The target is an SMI1/KNR4 family (SUKH-1) protein from Allokutzneria. Its modeled binding site consists mostly of loops and strands, where nonpolar side chains lie among exposed backbone groups and charged residues.

Target sequence: MRAPATARELLPPATEADVRAAERALGRRLPKELHDWWASCGGGLHPVLPHGYIPYRPVGSVSAWREWSRRHATGPQADVPAGSPGAGWHPWFVPIATDGGDHDLVVDLRPGPLHGCLFAFSHTWGVAHPPEWEGLAALLGGVADALETGGRIGRYHPATTRGGMLIWKL

Starting design, a 72-residue minibinder: VEEELRKVAKQLGFSEEDFEKLLKVLKERKINPEKVYKFMRAIVKNYNEAGNPPLLPYSSEDFIEIVVDRFS

Here is the predicted structure of the unmutated complex.
């Protein structure tokens, strides 16, 4: 199934300069799949990702990162690999989408076998465990497959409003 | 919270009539208007940072349907 209105819900591609500025501000090289995502679309105006996440623009990810870092003024945690549970914010977390409420979807850039995994970070509960996706490529591939087939990604399946806007149902 | 919600709804292109429909739905479904405000603010932030005009690419009725699905 395709959601014909979904293309109207995405922003134009981000510039290379915007993505590089985000890397400089974050102090981290970003994964190839995030570069590829932003080169394809520069974020979203609608919760186009499962759970109802609205993708950030590059500058939006930096802003969210600064806000999380400020609110959760954490010192360095011990050498904790990517994907590990915990209540604290880590500066190597990169927020890539928001649910407009308590959660951001985060790419975990800490070292280890789960480097690049995705999890929800909550203002209330911190790091959700286990990580929901192996990485952004896995998430986006699953979204594409679900949209083409009408099948599920995780517990979610694609549906539309009467006007053809994408929603993700349980 | 209602006045803040009205302001952000106008940024998203709601008429006063459509906003009153939204409020009615929120009351009928017992949806917390603070959650809807935060959700609308997240959309407005991405839209404004893109430099586009403040019009949604979909109708207020579609938006209300999304709110009900998400927050009911």
């Amino acid at each position: 199934m395709r959601a014909p209105a979904t293309a109207r819900e995405l922003l134009p591609p981000a510039t290379e300069a915007d993505v590089r500025a985000a890397e400089r501000a974050l102090g981290r090289r970003l994964p190839k799949e995030l570069h590829d995502w932003w080169a394809s679309c520069g974020g979203g105006l609608h919760p186009v990702l499962p759970h109802g996440y609205i993708p950030y623009r590059p500058v939006g990810s930096v802003s969210a990162w600064r806000e999380w870092s400020r609110r959760h003024a954490t010192g360095p945690q011990a050498d904790v690999p990517a994907g590990s549970p915990g209540a604290g914010w880590h500066p190597w977390f990169v927020p890539i989408a928001t649910d407009g409420g308590d959660h951001d979807l985060v790419v975990d850039l800490r070292p280890g076998p789960l480097h690049g995994c995705l999890f929800a970070f909550s203002h209330t509960w911190g790091v959700a465990h286990p990580p929901e996706w192996e990485g952004l490529a896995a998430l986006l591939g699953g979204v594409a497959d679900a949209l083409e087939t009408g099948g599920r990604i995780g517990r979610y399946h694609p549906a539309t409003t009467r006007g053809g806007m994408l929603i993700w149902k349980l | 919270v209602e006045e803040e919600l009205r302001k952000v709804a106008k940024q998203l292109g709601f008429s006063e009539e459509d906003f009153e429909k939204l409020l009615k739905v929120l009351k009928e479904r017992k949806i917390n208007p603070e959650k809807v405000y935060k959700f609308m603010r997240a959309i407005v932030k991405n839209y404004n940072e893109a430099g586009n005009p403040p019009l949604l690419p979909y109708s207020s009725e579609d938006f209300i349907e999304i709110v009900v699905d998400r927050f009911s």

All structures and effects on binding described here are computed, and none has been checked by experiment. Each round makes a substitution in the reference, the best binder so far, and only improvements are carried forward.

What does Glu49Gln do in the binder's third helix?

Result: It is predicted to be harmless, and the starting design remains the reference. Glutamine gives up the salt bridge to target Arg57 but still lies against that residue and keeps a backbone hydrogen bond with it. The charge therefore seems dispensable.

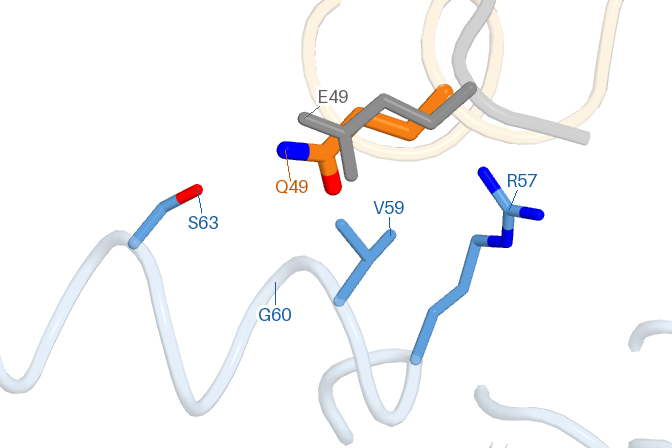
Glu49Gln, with the old side chain in gray, the new one in orange, and target Arg57, Val59, Gly60 and Ser63 in blue. The close-ups each come from a single predicted structure, whose polar contacts are dashed; the description keeps to bonds found in a majority of the models.

How does Pro57Ser fare in the loop between the binder's third and fourth helices?

Result: Predicted stability is about the same, so proline stays. Proline rests against target Arg8, whereas serine hydrogen-bonds to target Glu9 through both backbone and side chain. Binder Tyr58 also meets that glutamate. The new contacts appear to roughly balance the lost one.

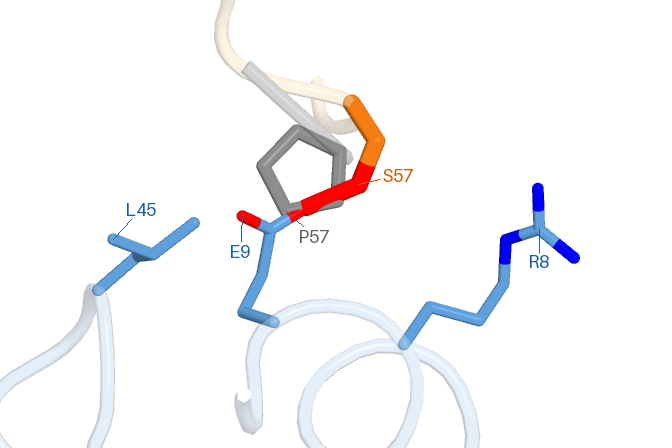
Pro57Ser beside target Arg8, Glu9 and Leu45.

What about Pro57Met at the same position?

Result: This substitution is predicted to be harmless, and the reference is unchanged. The long, nonpolar methionine retains target Arg8 and also reaches target Leu45, without evident benefit. Three quite different side chains thus perform alike here.

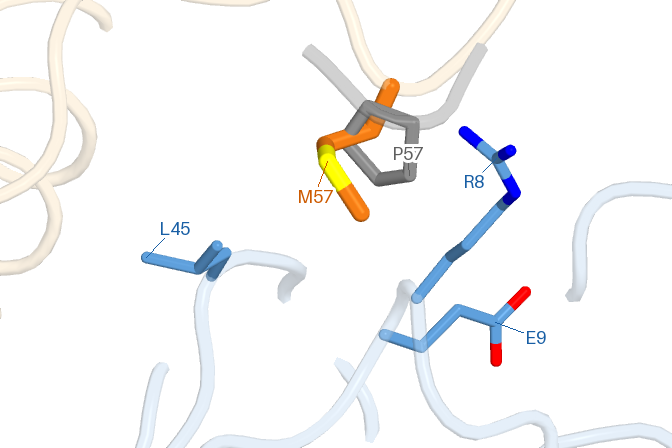
Pro57Met with target Arg8, Glu9 and Leu45.

What follows from Asp69Asn in the binder's fourth helix?

Result: It is predicted to stabilize the complex and becomes part of the reference. Aspartate forms a salt bridge with target Lys169. The neutral asparagine instead sits against target Ile167 and hydrogen-bonds to the backbone of target Trp168. An amide can donate a hydrogen bond as well as accept one, which may suit this strand better than a carboxylate. Contacts also shift elsewhere: binder Ile43 gains target Ile54, for example, while binder Arg70 loses target Gly52.

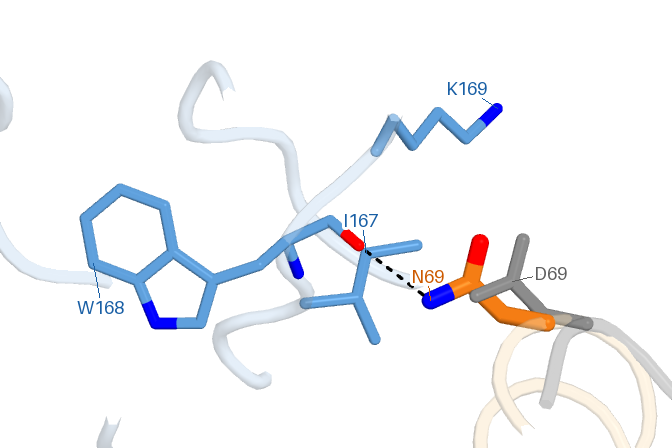
Asp69Asn alongside target Ile167, Trp168 and Lys169.

What is the effect of Asn48Glu in the third helix?

Result: The substitution is predicted to be harmful and is dropped. Neither side chain makes lasting contact with the target. Binder Ile43 and Tyr58 both lose contact with target Leu45, so the effect may be indirect, but its cause is unclear.

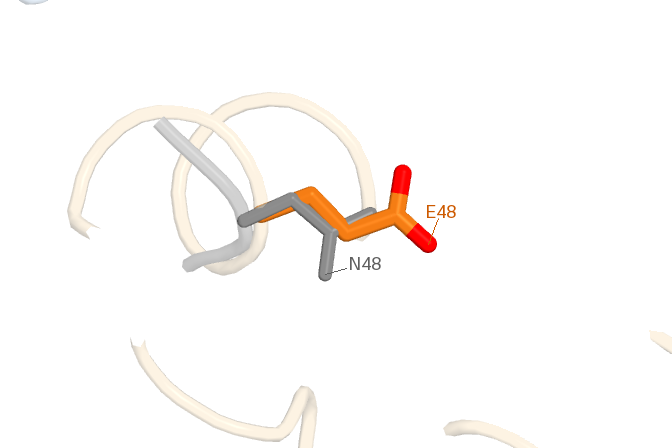
Asn48Glu, with no target residue near enough to draw.

How does the complex respond to Ala50Ile, further along that helix?

Result: The change is predicted to be neutral, and alanine remains. Isoleucine keeps target Arg57 and trades target Leu11 for Leu45, while binder Ile43 loses target Leu45 and Ile54. The added bulk seems to redistribute nonpolar contact without improving it.

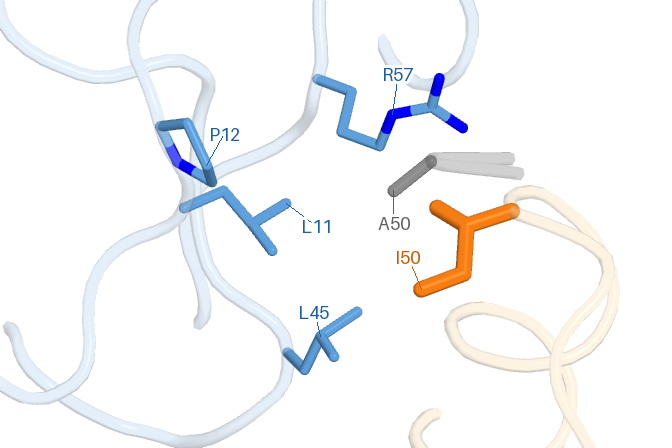
Ala50Ile among target Leu11, Pro12, Leu45 and Arg57.

What happens with Ile66Leu in the fourth helix?

Result: Leucine is predicted to be helpful, making Ile66Leu+Asp69Asn the reference. Both isomers touch target Pro47 and Met165, but leucine reaches target Ile167 in place of His46. Branching farther from the backbone may fit this nonpolar patch better. The binder's loop could contribute too: its Leu56 gains target Arg8, and its Tyr58 exchanges contacts with target Leu45 for a hydrogen bond to target Glu9.

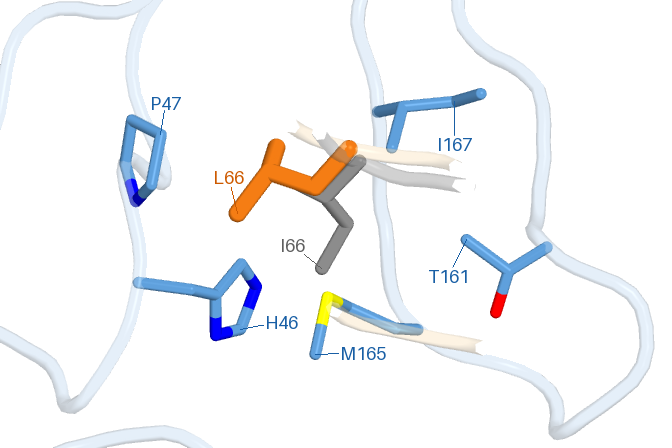
Ile66Leu with target His46, Pro47, Thr161, Met165 and Ile167.

What does Asn46Gln do in the third helix?

Result: It is predicted to stabilize the complex and joins the two substitutions already in the reference. Asparagine touches target Leu11 and hydrogen-bonds to the backbone of target Pro55. Glutamine keeps that bond, adds one to the backbone of target Gly44, and lies against target Ile54 instead of Leu11. Its extra methylene plausibly lets the amide bridge the two backbone sites. Next door, binder Tyr47 gains a hydrogen bond to target His46, although binder Phe39 and Ile43 lose target Ile54.

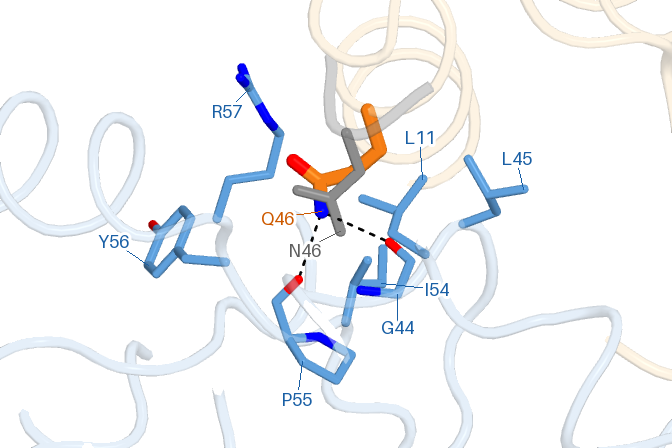
Asn46Gln amid target residues including Leu11, Gly44, Ile54 and Pro55.

How does Phe63Leu fare in the fourth helix?

Result: It is predicted to destabilize the complex, so phenylalanine stays. The aromatic ring contacts target His46 and Met165, while the smaller leucine reaches only the methionine. The lost histidine contact might matter, but this round alone cannot establish that.

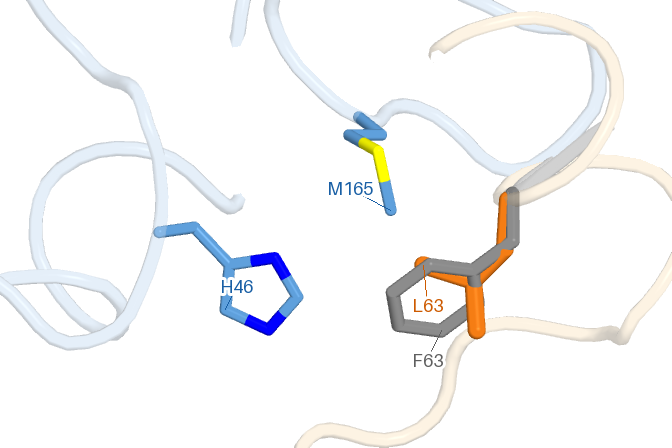
Phe63Leu next to target His46 and Met165.

What comes of Arg70Leu, near the binder's C-terminus?

Result: This substitution is predicted to be very harmful and is discarded. Arginine lies against target Asp99, forming a salt bridge with its side chain and a hydrogen bond with its backbone. A leucine side chain can form neither, and it only grazes target His51 and Gly52. Losing this polar anchor probably accounts for much of the cost, though binder Tyr47 also parts from target His46.

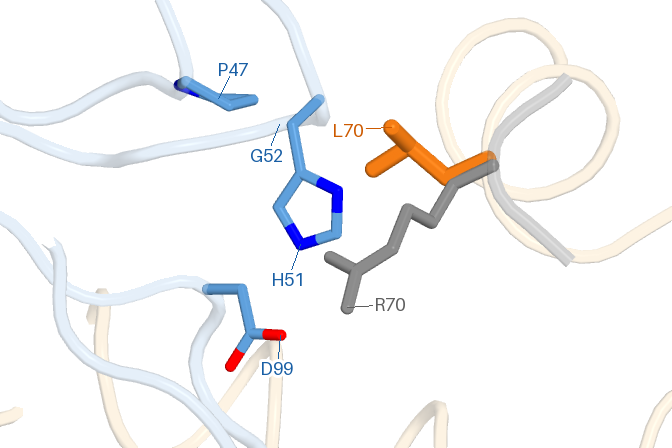
Arg70Leu with target Pro47, His51, Gly52 and Asp99.

Back at binder position 63, what does Phe63Arg do?

Result: Arginine is predicted to be harmless, leaving the reference as it is. It loses target His46 and only brushes target Met165, so losing the histidine cannot by itself explain the Phe63Leu outcome. Binder Leu66 picks up target His46 as binder Tyr47 and Tyr58 let go of it. The contacts do not show why arginine is tolerated when leucine is not.

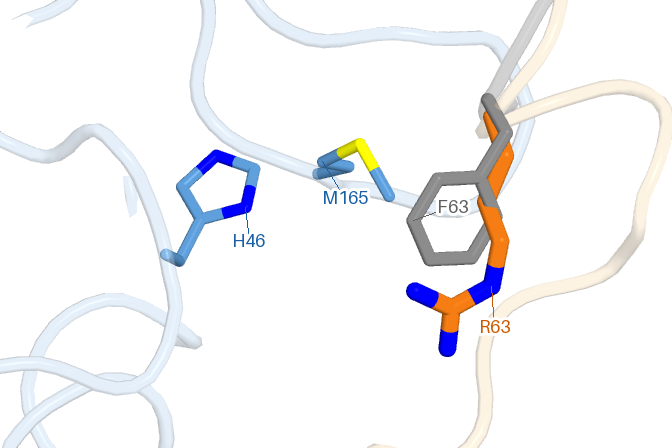
Phe63Arg next to target His46 and Met165.

What is the effect of Pro54Ala in the binder's loop?

Result: Alanine is predicted to destabilize the complex and is not kept. Neither residue consistently touches the target, yet binder Leu56 loses target Arg8 and binder Tyr47 loses target His46. Proline restricts the backbone and may hold the loop in a shape that positions these neighbors.

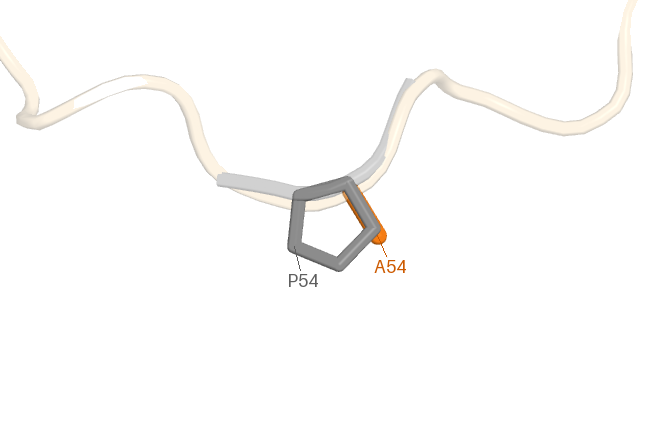
Pro54Ala, with no target residue close enough to show.

And Asn52Ser, in the same loop?

Result: It is predicted to be harmful, and asparagine is retained. This position has no persistent target contact before or after. Elsewhere, binder Tyr58 and Arg70 gain hydrogen bonds to the target's backbone, while that arginine fits less closely against target Asp99. These shifts offer no clear explanation.

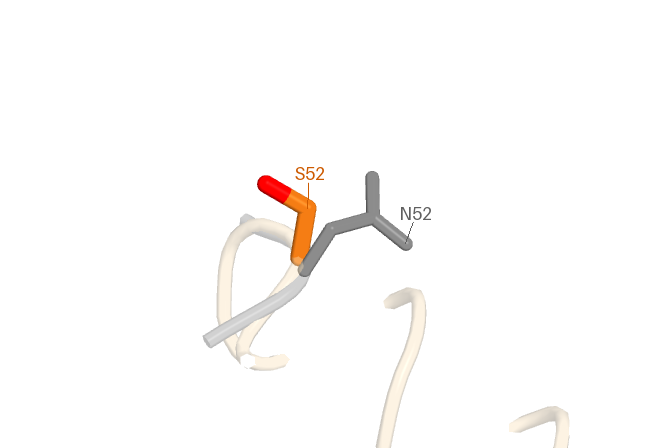
Close-up of Asn52Ser, without any target residue in drawing range.

What happens with Glu49Asn in the third helix?

Result: It is predicted to destabilize the complex greatly, so glutamate stays. The backbone hydrogen bond to target Arg57 survives, but the shorter side chain no longer lies against the arginine. Binder Tyr47 and Tyr58 also lose target His46. Since glutamine is tolerated here in the starting design, length seems more important than charge.

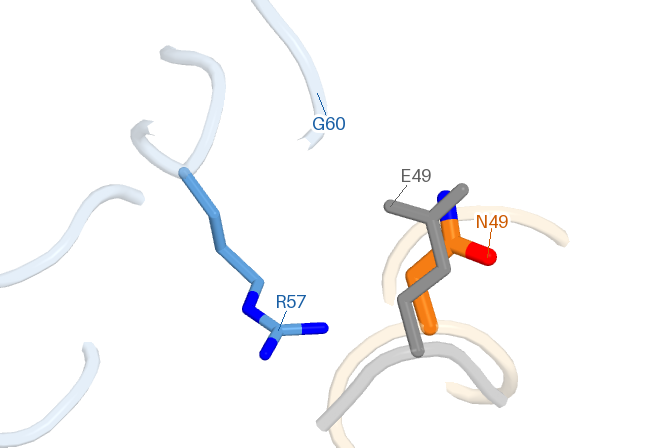
Glu49Asn beside target Arg57 and Gly60.

How does Asn69Glu fare in the fourth helix?

Result: Glutamate is predicted to be strongly harmful and is set aside. It touches target Ile167 and Lys169, but lacks asparagine's hydrogen bond to the backbone of target Trp168 and does not restore the original salt bridge. Binder Arg70 also loses its hydrogen bond and close fit with target Asp99, which may add to the penalty.

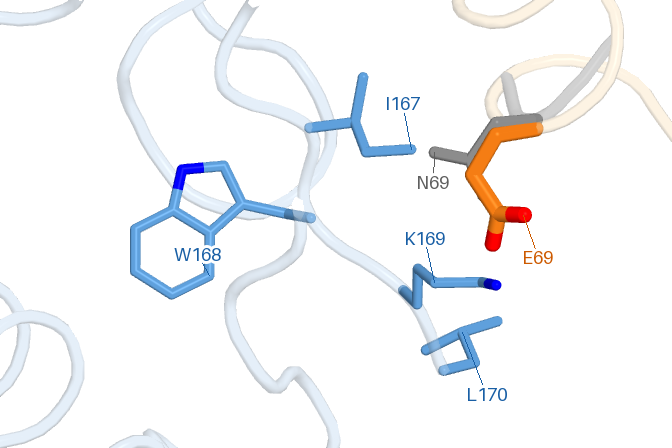
Asn69Glu along target Ile167, Trp168, Lys169 and Leu170.

What does Lys38Arg do in the third helix?

Result: The exchange is predicted to be harmless, and the reference keeps lysine. Lysine only skims target Gly100, and arginine makes similarly faint contact with target Gly100 and Gly101. With the positive charge preserved at the rim of the interface, little seems to change.

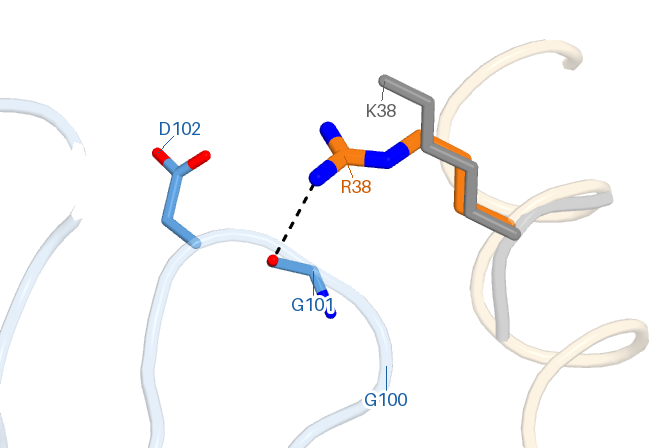
Lys38Arg near target Gly100, Gly101 and Asp102.

What follows from Asn69Gln in the fourth helix?

Result: Glutamine is predicted to destabilize the complex, so asparagine remains. Like glutamate, it touches target Ile167 and Lys169 but misses the backbone of target Trp168. An amide apparently needs asparagine's shorter reach to make that bond. The greater cost of glutamate suggests that negative charge is a further drawback.

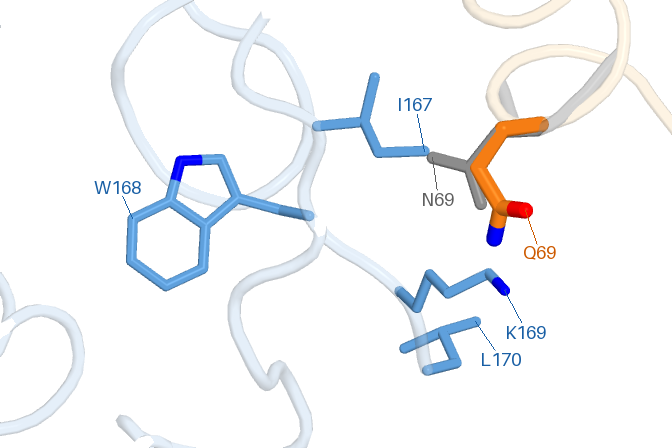
Asn69Gln along target Ile167, Trp168, Lys169 and Leu170.

Which design is best overall?

Asn46Gln+Ile66Leu+Asp69Asn is predicted to stabilize the complex greatly relative to the starting design, and its interface is modeled with confidence.

Final sequence: VEEELRKVAKQLGFSEEDFEKLLKVLKERKINPEKVYKFMRAIVKQYNEAGNPPLLPYSSEDFIELVVNRFS

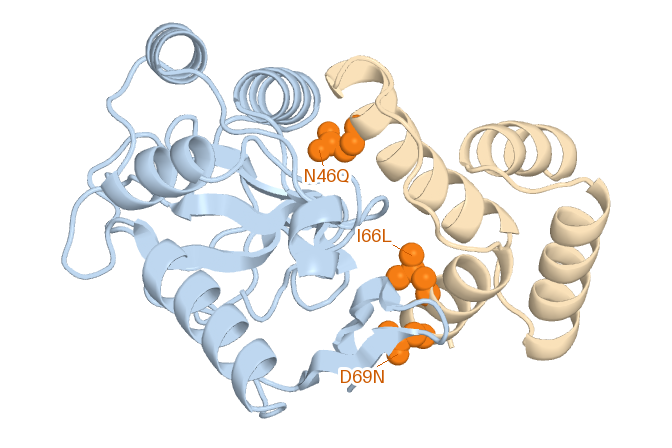
The whole final complex, with the target pale blue, the binder pale orange, and the substituted side chains as orange spheres.

What does this target want from a binder?

The predictions favor amides sized to meet the target's backbone: glutamine at binder position 46 for target Gly44 and Pro55, and asparagine at binder position 69 for target Trp168. They also favor binder Leu66 against the nonpolar patch of target Pro47, Met165 and Ile167, binder Arg70 paired with target Asp99, and glutamate or glutamine at binder position 49 along target Arg57. Binder Phe39, Tyr47, Tyr58, Asp62 and Glu65 add further modeled contacts, though no round tests them.

Binder positions 38, 50 and 57 tolerate the alternatives tried, and position 63 accepts phenylalanine or arginine but disfavors leucine. The predictions argue most strongly against leucine at binder position 70, asparagine at 49 and glutamate at 69, with glutamine at 69 also unfavorable. They favor keeping binder Asn48, Asn52 and Pro54 as well, even though these make no lasting contact with the target.